# Substitutions in a minibinder against Expansin-A12

The binder covers a largely hydrophobic surface of strands and loops on the expansin-like CBD domain of Expansin-A12 from Arabidopsis thaliana. One target strand offers its backbone for pairing, and aliphatic and aromatic side chains lie beside it. All structures and outcomes described here are computed, and none is measured.

Target sequence: NFNMVMISNVGGGGSVRSVAVRGSKGKTWLQMTRNWGANWQSSGDLRGQRLSFKVTLTDSKTQTFLNVVPSSWWFGQTFSS

Starting binder, 76 residues: MSRTYTIPVFLAFDLSPDAPPSDASYVSQEVEVSEDDSPEEIRRKIAAAREELIELVREKGGDPDDAIFIALNPFN

The predicted pose of the binder on its target:
């Protein structure tokens, strides 16, 4: 149930400092753990949920993107086994 | 023997930054990769998709500089 995402800012104004994720069934933002570089992981099982992301850049700007990833996001991917 | 899979990628943006919060606008693509692709080849395919999505954001009236690129489980 481990999920990893690559998240990056398209603009060159700053690197991503932190990322939080929220599933459509929950009310709580879960702080993601940086794995390496732009790769982030969450320990929660968010399969079957739309995903929202809250992204804070190194310049302290925070942007929230509600329900951007459809609930079927985990289909069609290769999982480590 | 050669197997392929897809990496969903998204570019999320906000068309109305002054409006009350609502679901994000986004454009998306699925990047088809082969199990034989090196990590570098996968990164190049993802980068090409990112550039295509940036152009789509501009066409929809969004600002790519405010957009966040998301790739789900891009490594295997």
């Amino acid at each position: 149930n481990f999920n990893m995402v690559m998240i990056s800012n398209v603009g060159g104004g700053g690197s991503v400092r932190s990322v939080a994720v929220r599933g459509s069934k929950g009310k709580t933002w879960l702080q993601m753990t940086r794995n390496w570089g732009a790769n982030w992981q969450s320990s929660g099982d968010l399969r079957g949920q739309r995903l929202s992301f809250k992204v804070t850049l190194t310049d302290s700007k925070t942007q929230t993107f509600l329900n951007v990833v459809p609930s079927s996001w985990w289909f069609g991917q290769t999982f480590s086994s | 023997m050669s197997r392929t899979y897809t990496i969903p990628v998204f570019l999320a943006f906000d068309l109305s930054p002054d409006a009350p919060p609502s679901d994000a606008s986004y454009v998306s693509q699925e990047v088809e990769v082969s199990e034989d692709d090196s990590p570098e080849e996968i990164r190049r395919k993802i980068a090409a998709a990112r550039e295509e999505l940036i152009e789509l954001v501009r066409e929809k009236g969004g600002d790519p500089d405010d957009a966040i690129f998301i790739a789900l489980n891009p490594f295997n």

At the start, the binder's third strand and its flanking residues form backbone hydrogen bonds with target M4, M6, S8 and V10. Its first strand rests F10 against target V69 and P70, and A12 against target F65 and V68. Below, target residues are always marked as such, and all others belong to the binder.

## Step 1: D14→K + D63→N

D14→K + D63→N ranks better than the start and becomes the running best. In its loop, D14 has no stable partner, whereas K14 hydrogen-bonds to the backbone of target T64 and lies against target F65. P21 gains contacts with target T64 and L66, while D23 gives up target R50 and N67. Position 63 stays out of contact, so lysine's reach is the likelier cause, although it is not tested alone.

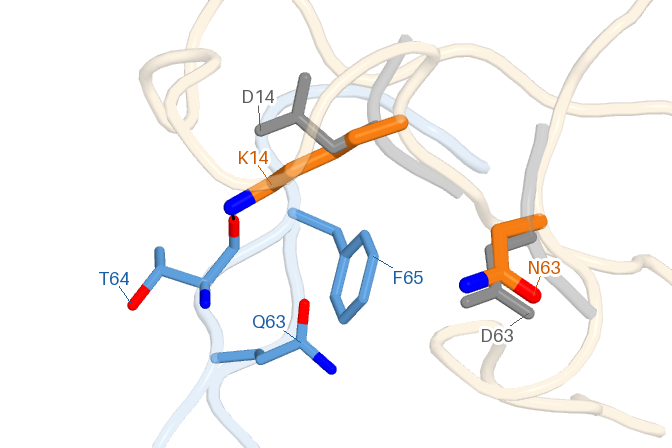
D14→K + D63→N with target Q63, T64 and F65, showing old side chains in gray, new ones in orange and target residues in blue. These views use one predicted model apiece and draw its polar contacts as dashes; some don't hold up in repeat predictions, and the text doesn't count them.

## Step 2: F10→L + L72→R

F10→L + L72→R leaves the ranking about level and is not kept. On the first strand, L10 retains target V69 but exchanges target P70 for W73. On the third, R72 leaves target V5 and W73 for F75 and G76. New contacts near the binder's N-terminus may offset the lost hydrophobic packing.

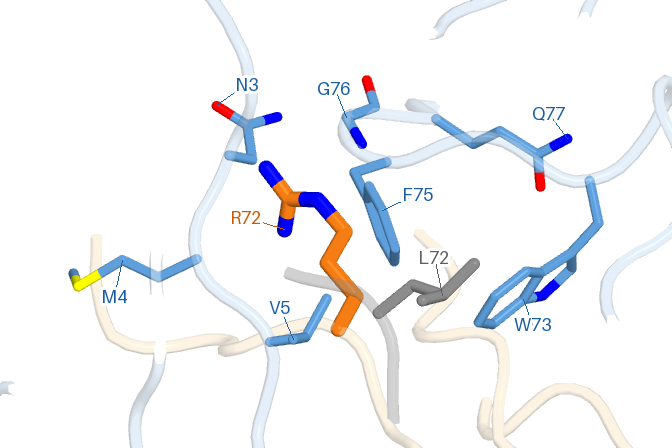
L72→R among target V5, W73, F75 and G76.

## Step 3: L56→E + D66→Y + A71→V

The prediction hardly moves with L56→E + D66→Y + A71→V, so the running best stands. V71 adds side-chain packing to its backbone bond with target M6, but loop residue Y66 loses a hydrogen bond to target Q63 and only grazes target F65. These effects may cancel. Helix position 56 has no lasting contact in either form.

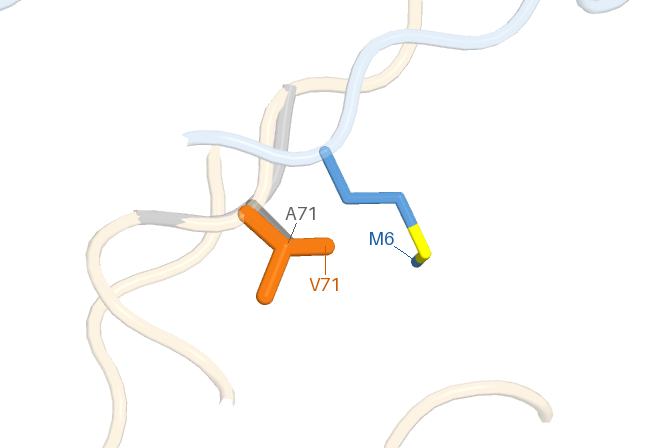
A71→V beside target M6.

## Step 4: L11→M + S22→E + S25→K + D66→Y

L11→M + S22→E + S25→K + D66→Y comes out ahead in the prediction, and all four are carried forward. M11 meets target V10 as leucine does, E22 and K25 remain peripheral, and Y66 again loses the bond to target Q63. Elsewhere, F10 gains target W73 and I70 gains target V69, while R50 and I68 lose some packing. The contacts do not single out a cause.

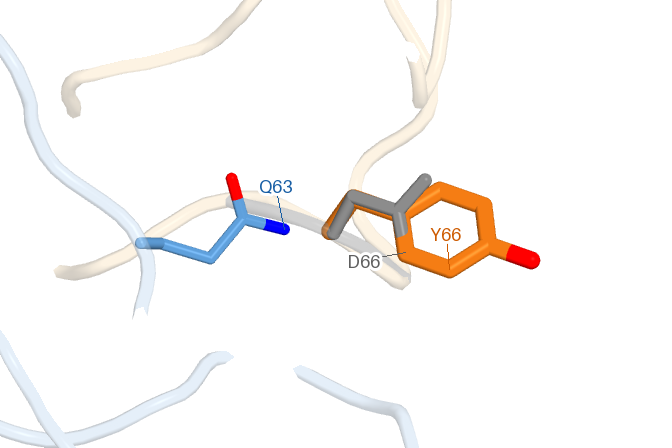
D66→Y near target Q63.

## Step 5: Y5→W + K14→H

Y5→W + K14→H is a predicted loss and is dropped. H14 preserves lysine's contacts, while W5, on the first strand, moves from target F79 to Q77 and T78. F10 loses target W73, and I70 loses target I7 and V69, suggesting that the pair loosens the hydrophobic centre.

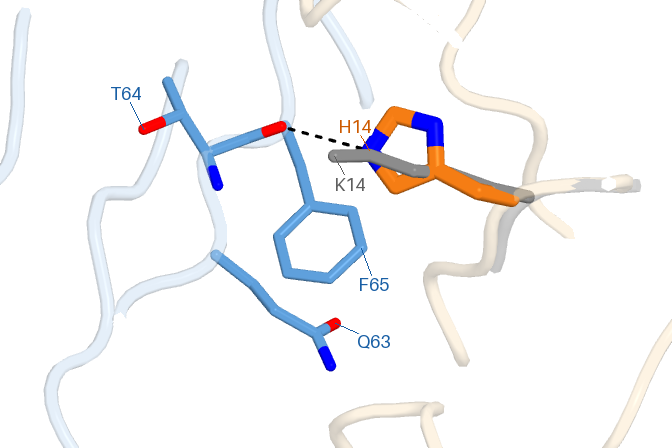
K14→H alongside target Q63, T64 and F65.

## Step 6: A12→N + A67→M

With A12→N + A67→M, the design ranks worse and is set aside. N12 still touches target F65 and V68 and adds a hydrogen bond to the latter's backbone. Loop residue M67 holds target V10 as alanine does. Burying a polar amide among hydrophobic groups may cost more than the bond returns, though methionine's bulk could also contribute.

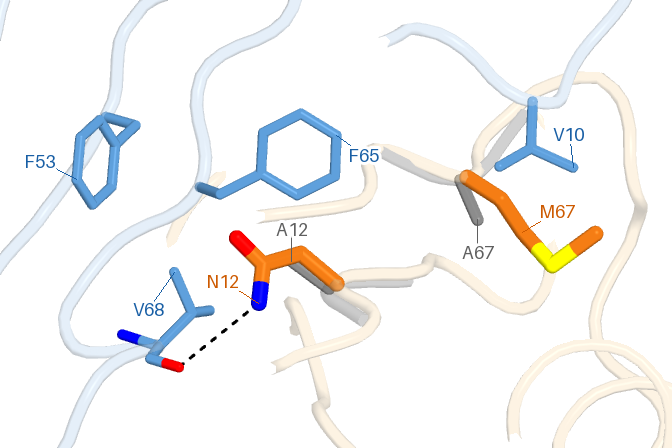
A12→N + A67→M with target V10, F53, F65 and V68.

## Step 7: Y26→S + Q29→A + A71→V

Y26→S + Q29→A + A71→V roughly ties with the running best, which stays. On the second strand, S26 trades tyrosine's contact with target P70 for a hydrogen bond to the backbone of target V68, plausibly an even exchange. Position 29 is off the interface, and V71 finds no new partner, since A71 now also touches target M6.

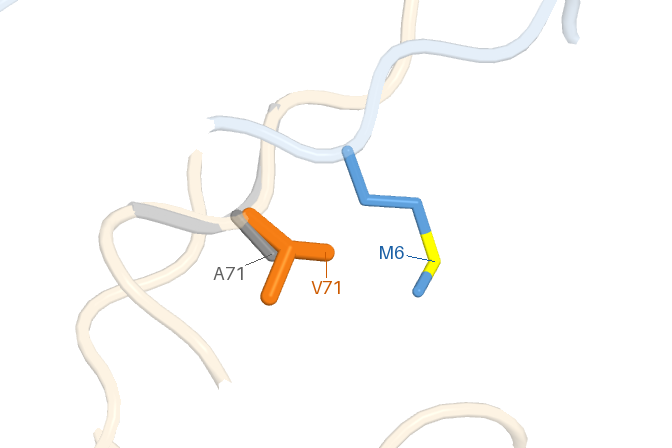
A71→V and target M6.

## Step 8: S2→K + Y26→S + A71→V

A slight predicted loss follows S2→K + Y26→S + A71→V, and the set is not retained. S26 and V71 behave as in step 7, and position 2 has no stable contact before or after. I68 loses target V55, which may account for the small difference.

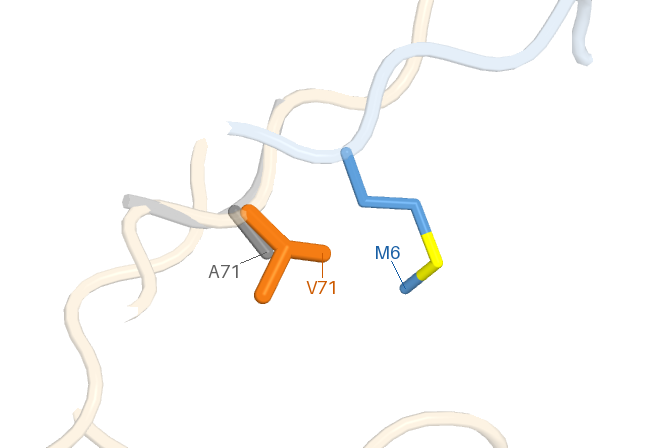
A71→V next to target M6.

## Step 9: A12→I + P21→Y + P64→M

A12→I + P21→Y + P64→M ranks far worse and is discarded. I12 loses target V68, and Y21 loses proline's packing and backbone bond with target L66. The binder shifts, taking K14 away from target T64 and F65, even as loop residue M64 engages target V10 and G11. Added bulk at position 12 or 21 may pry this region away.

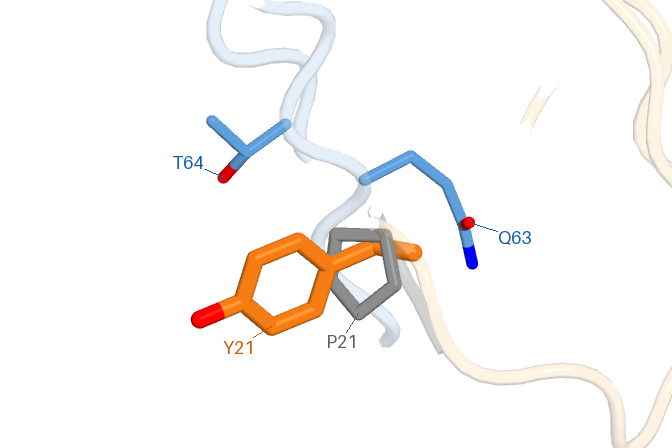
P21→Y with target Q63 and T64, the old binder superimposed on the new pose.

## Step 10: K14→R + E22→G + A71→L + P74→S

K14→R + E22→G + A71→L + P74→S comes out behind in the prediction, leaving the running best in place. R14 reproduces lysine's contacts, and G22 remains marginal. L71 keeps its backbone bond to target M6 but no longer packs against it. Loop residue S74 turns from light contact around target M6 towards target N3, W73 and Q77. A poorer fit along the paired strand is one possible reason.

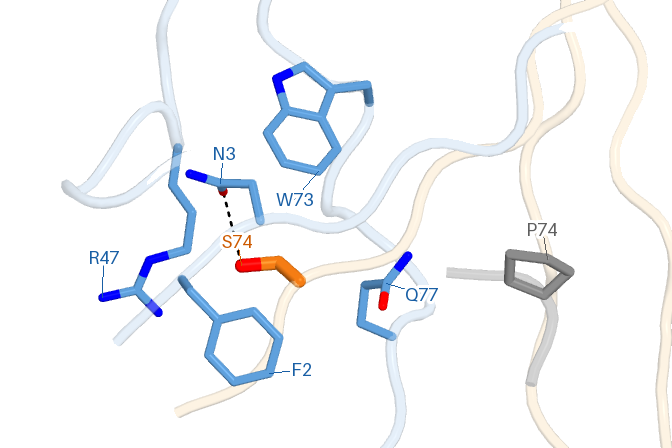
P74→S with target N3, W73 and Q77, the old binder overlaid on the new pose.

## Step 11: P21→V + D65→T + N76→L

The loop substitutions P21→V + D65→T + N76→L rank worse and are not adopted. V21 keeps proline's partners, T65 bonds to the backbone of target G11, and L76 reaches target M6. The cost may lie elsewhere: K14 loses its bond to target T64, and I70 loses target I7 and V69.

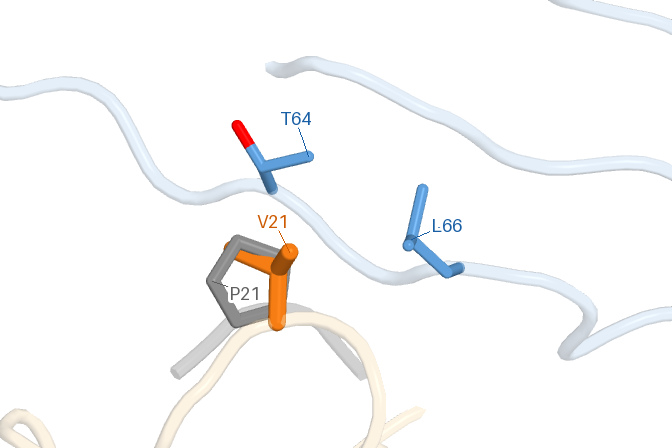
P21→V beside target T64 and L66.

## Step 12: P8→H + A12→W + K25→M + F69→L

P8→H + A12→W + K25→M + F69→L brings a large predicted loss and is dropped. H8 engages target W73, M25 loses a faint contact, and L69 keeps its backbone pairing. W12 still meets target F65 and V68, but the binder moves and K14 loses its partners. The resemblance to step 9 suggests that position 12 has little spare room.

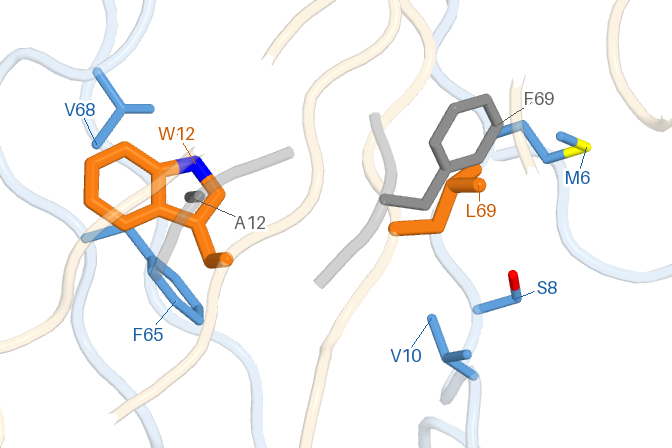
A12→W + F69→L with target M6, S8, V10, F65 and V68.

## Step 13: M1→G + Y26→S + A71→V

M1→G + Y26→S + A71→V ranks slightly better and becomes the running best. S26 again exchanges target P70 for a bond to target V68, V71 stays on target M6, and position 1 has no stable contact. The same substitutions at 26 and 71 accompany a tie and a slight loss earlier, so the contacts do not explain this small gain.

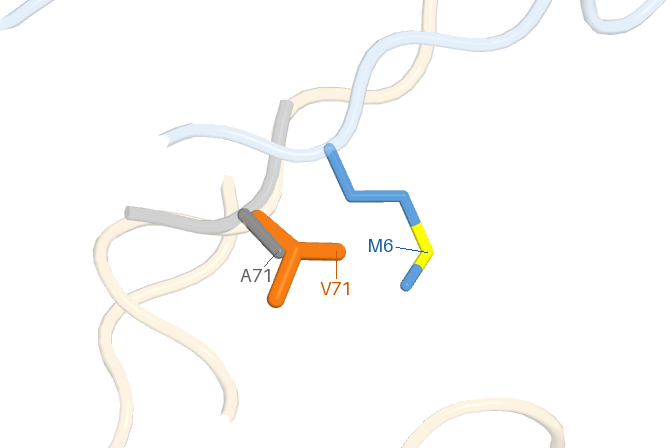
A71→V shown with target M6.

## Step 14: M11→I + K25→I + S26→Y + I68→L

M11→I + K25→I + S26→Y + I68→L falls behind in the prediction and is not kept. I11 and I25 keep their predecessors' contacts, Y26 recovers target P70 at the expense of serine's hydrogen bond, and L68 adds target I7. However, I70 loses that same residue, and T6 and N73 lose bonds to the backbone of target G76 and M4, respectively. Reshaping these strand side chains may disturb the pairing further along.

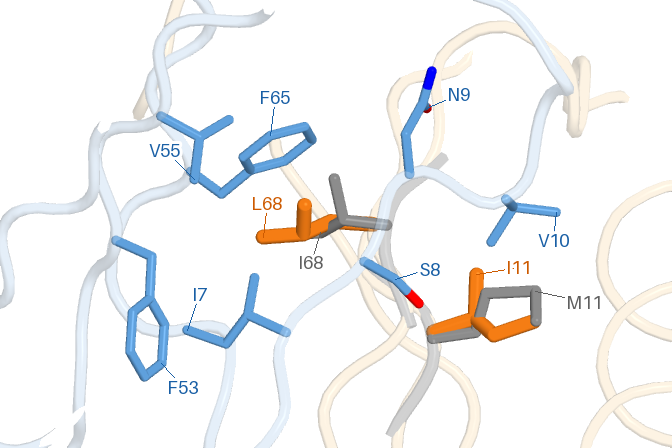
M11→I + I68→L among target I7, V10, V55 and F65.

## Step 15: P39→L + L56→E

P39→L + L56→E makes no appreciable difference to the ranking, and the running best is unchanged. Neither helix position holds a contact with the target before or after, which fits the neutral result.

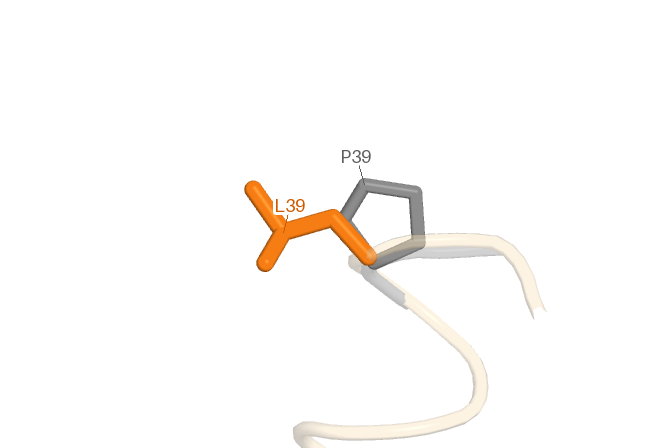
P39→L, with no target residue near enough to draw.

## The overall best design

The design from step 13 is the overall best. It carries M1→G + L11→M + D14→K + S22→E + S25→K + Y26→S + D63→N + D66→Y + A71→V, ranks far better than the start, and has a confidently predicted interface.

Final sequence: GSRTYTIPVFMAFKLSPDAPPEDAKSVSQEVEVSEDDSPEEIRRKIAAAREELIELVREKGGNPDYAIFIVLNPFN

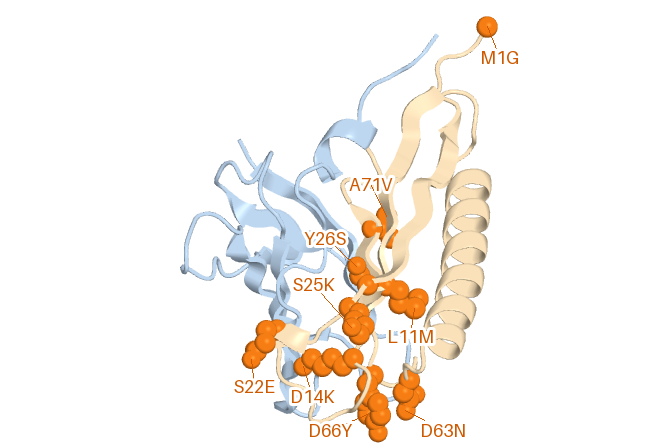
The final complex, with the target in pale blue, the binder in pale orange and side chains that differ from the start as orange spheres.

## What this target wants from a binder

The predictions favor a paired strand flanked by hydrophobic packing. A67, F69, V71 and N73 bond to the backbone of target V10, S8, M6 and M4. Between them, aliphatic I68, I70 and L72 cover target V55 and F65, I7 and F53, and V5 and W73, respectively. F10 covers target V69 and P70, while M11, R50 and I54 gather around target V10.

Near target T64 to V68, the favored arrangement is a small alanine at 12, a lysine at 14 that reaches the target backbone, and proline at 21. Position 26 accepts serine or tyrosine, and position 71 alanine or valine. These preferences are inferred from combined substitutions.

The predictions argue against bulky or polar residues at 12, a large ring at 21, and added peripheral contacts that come at the expense of K14's hydrogen bond or I70's packing against target I7.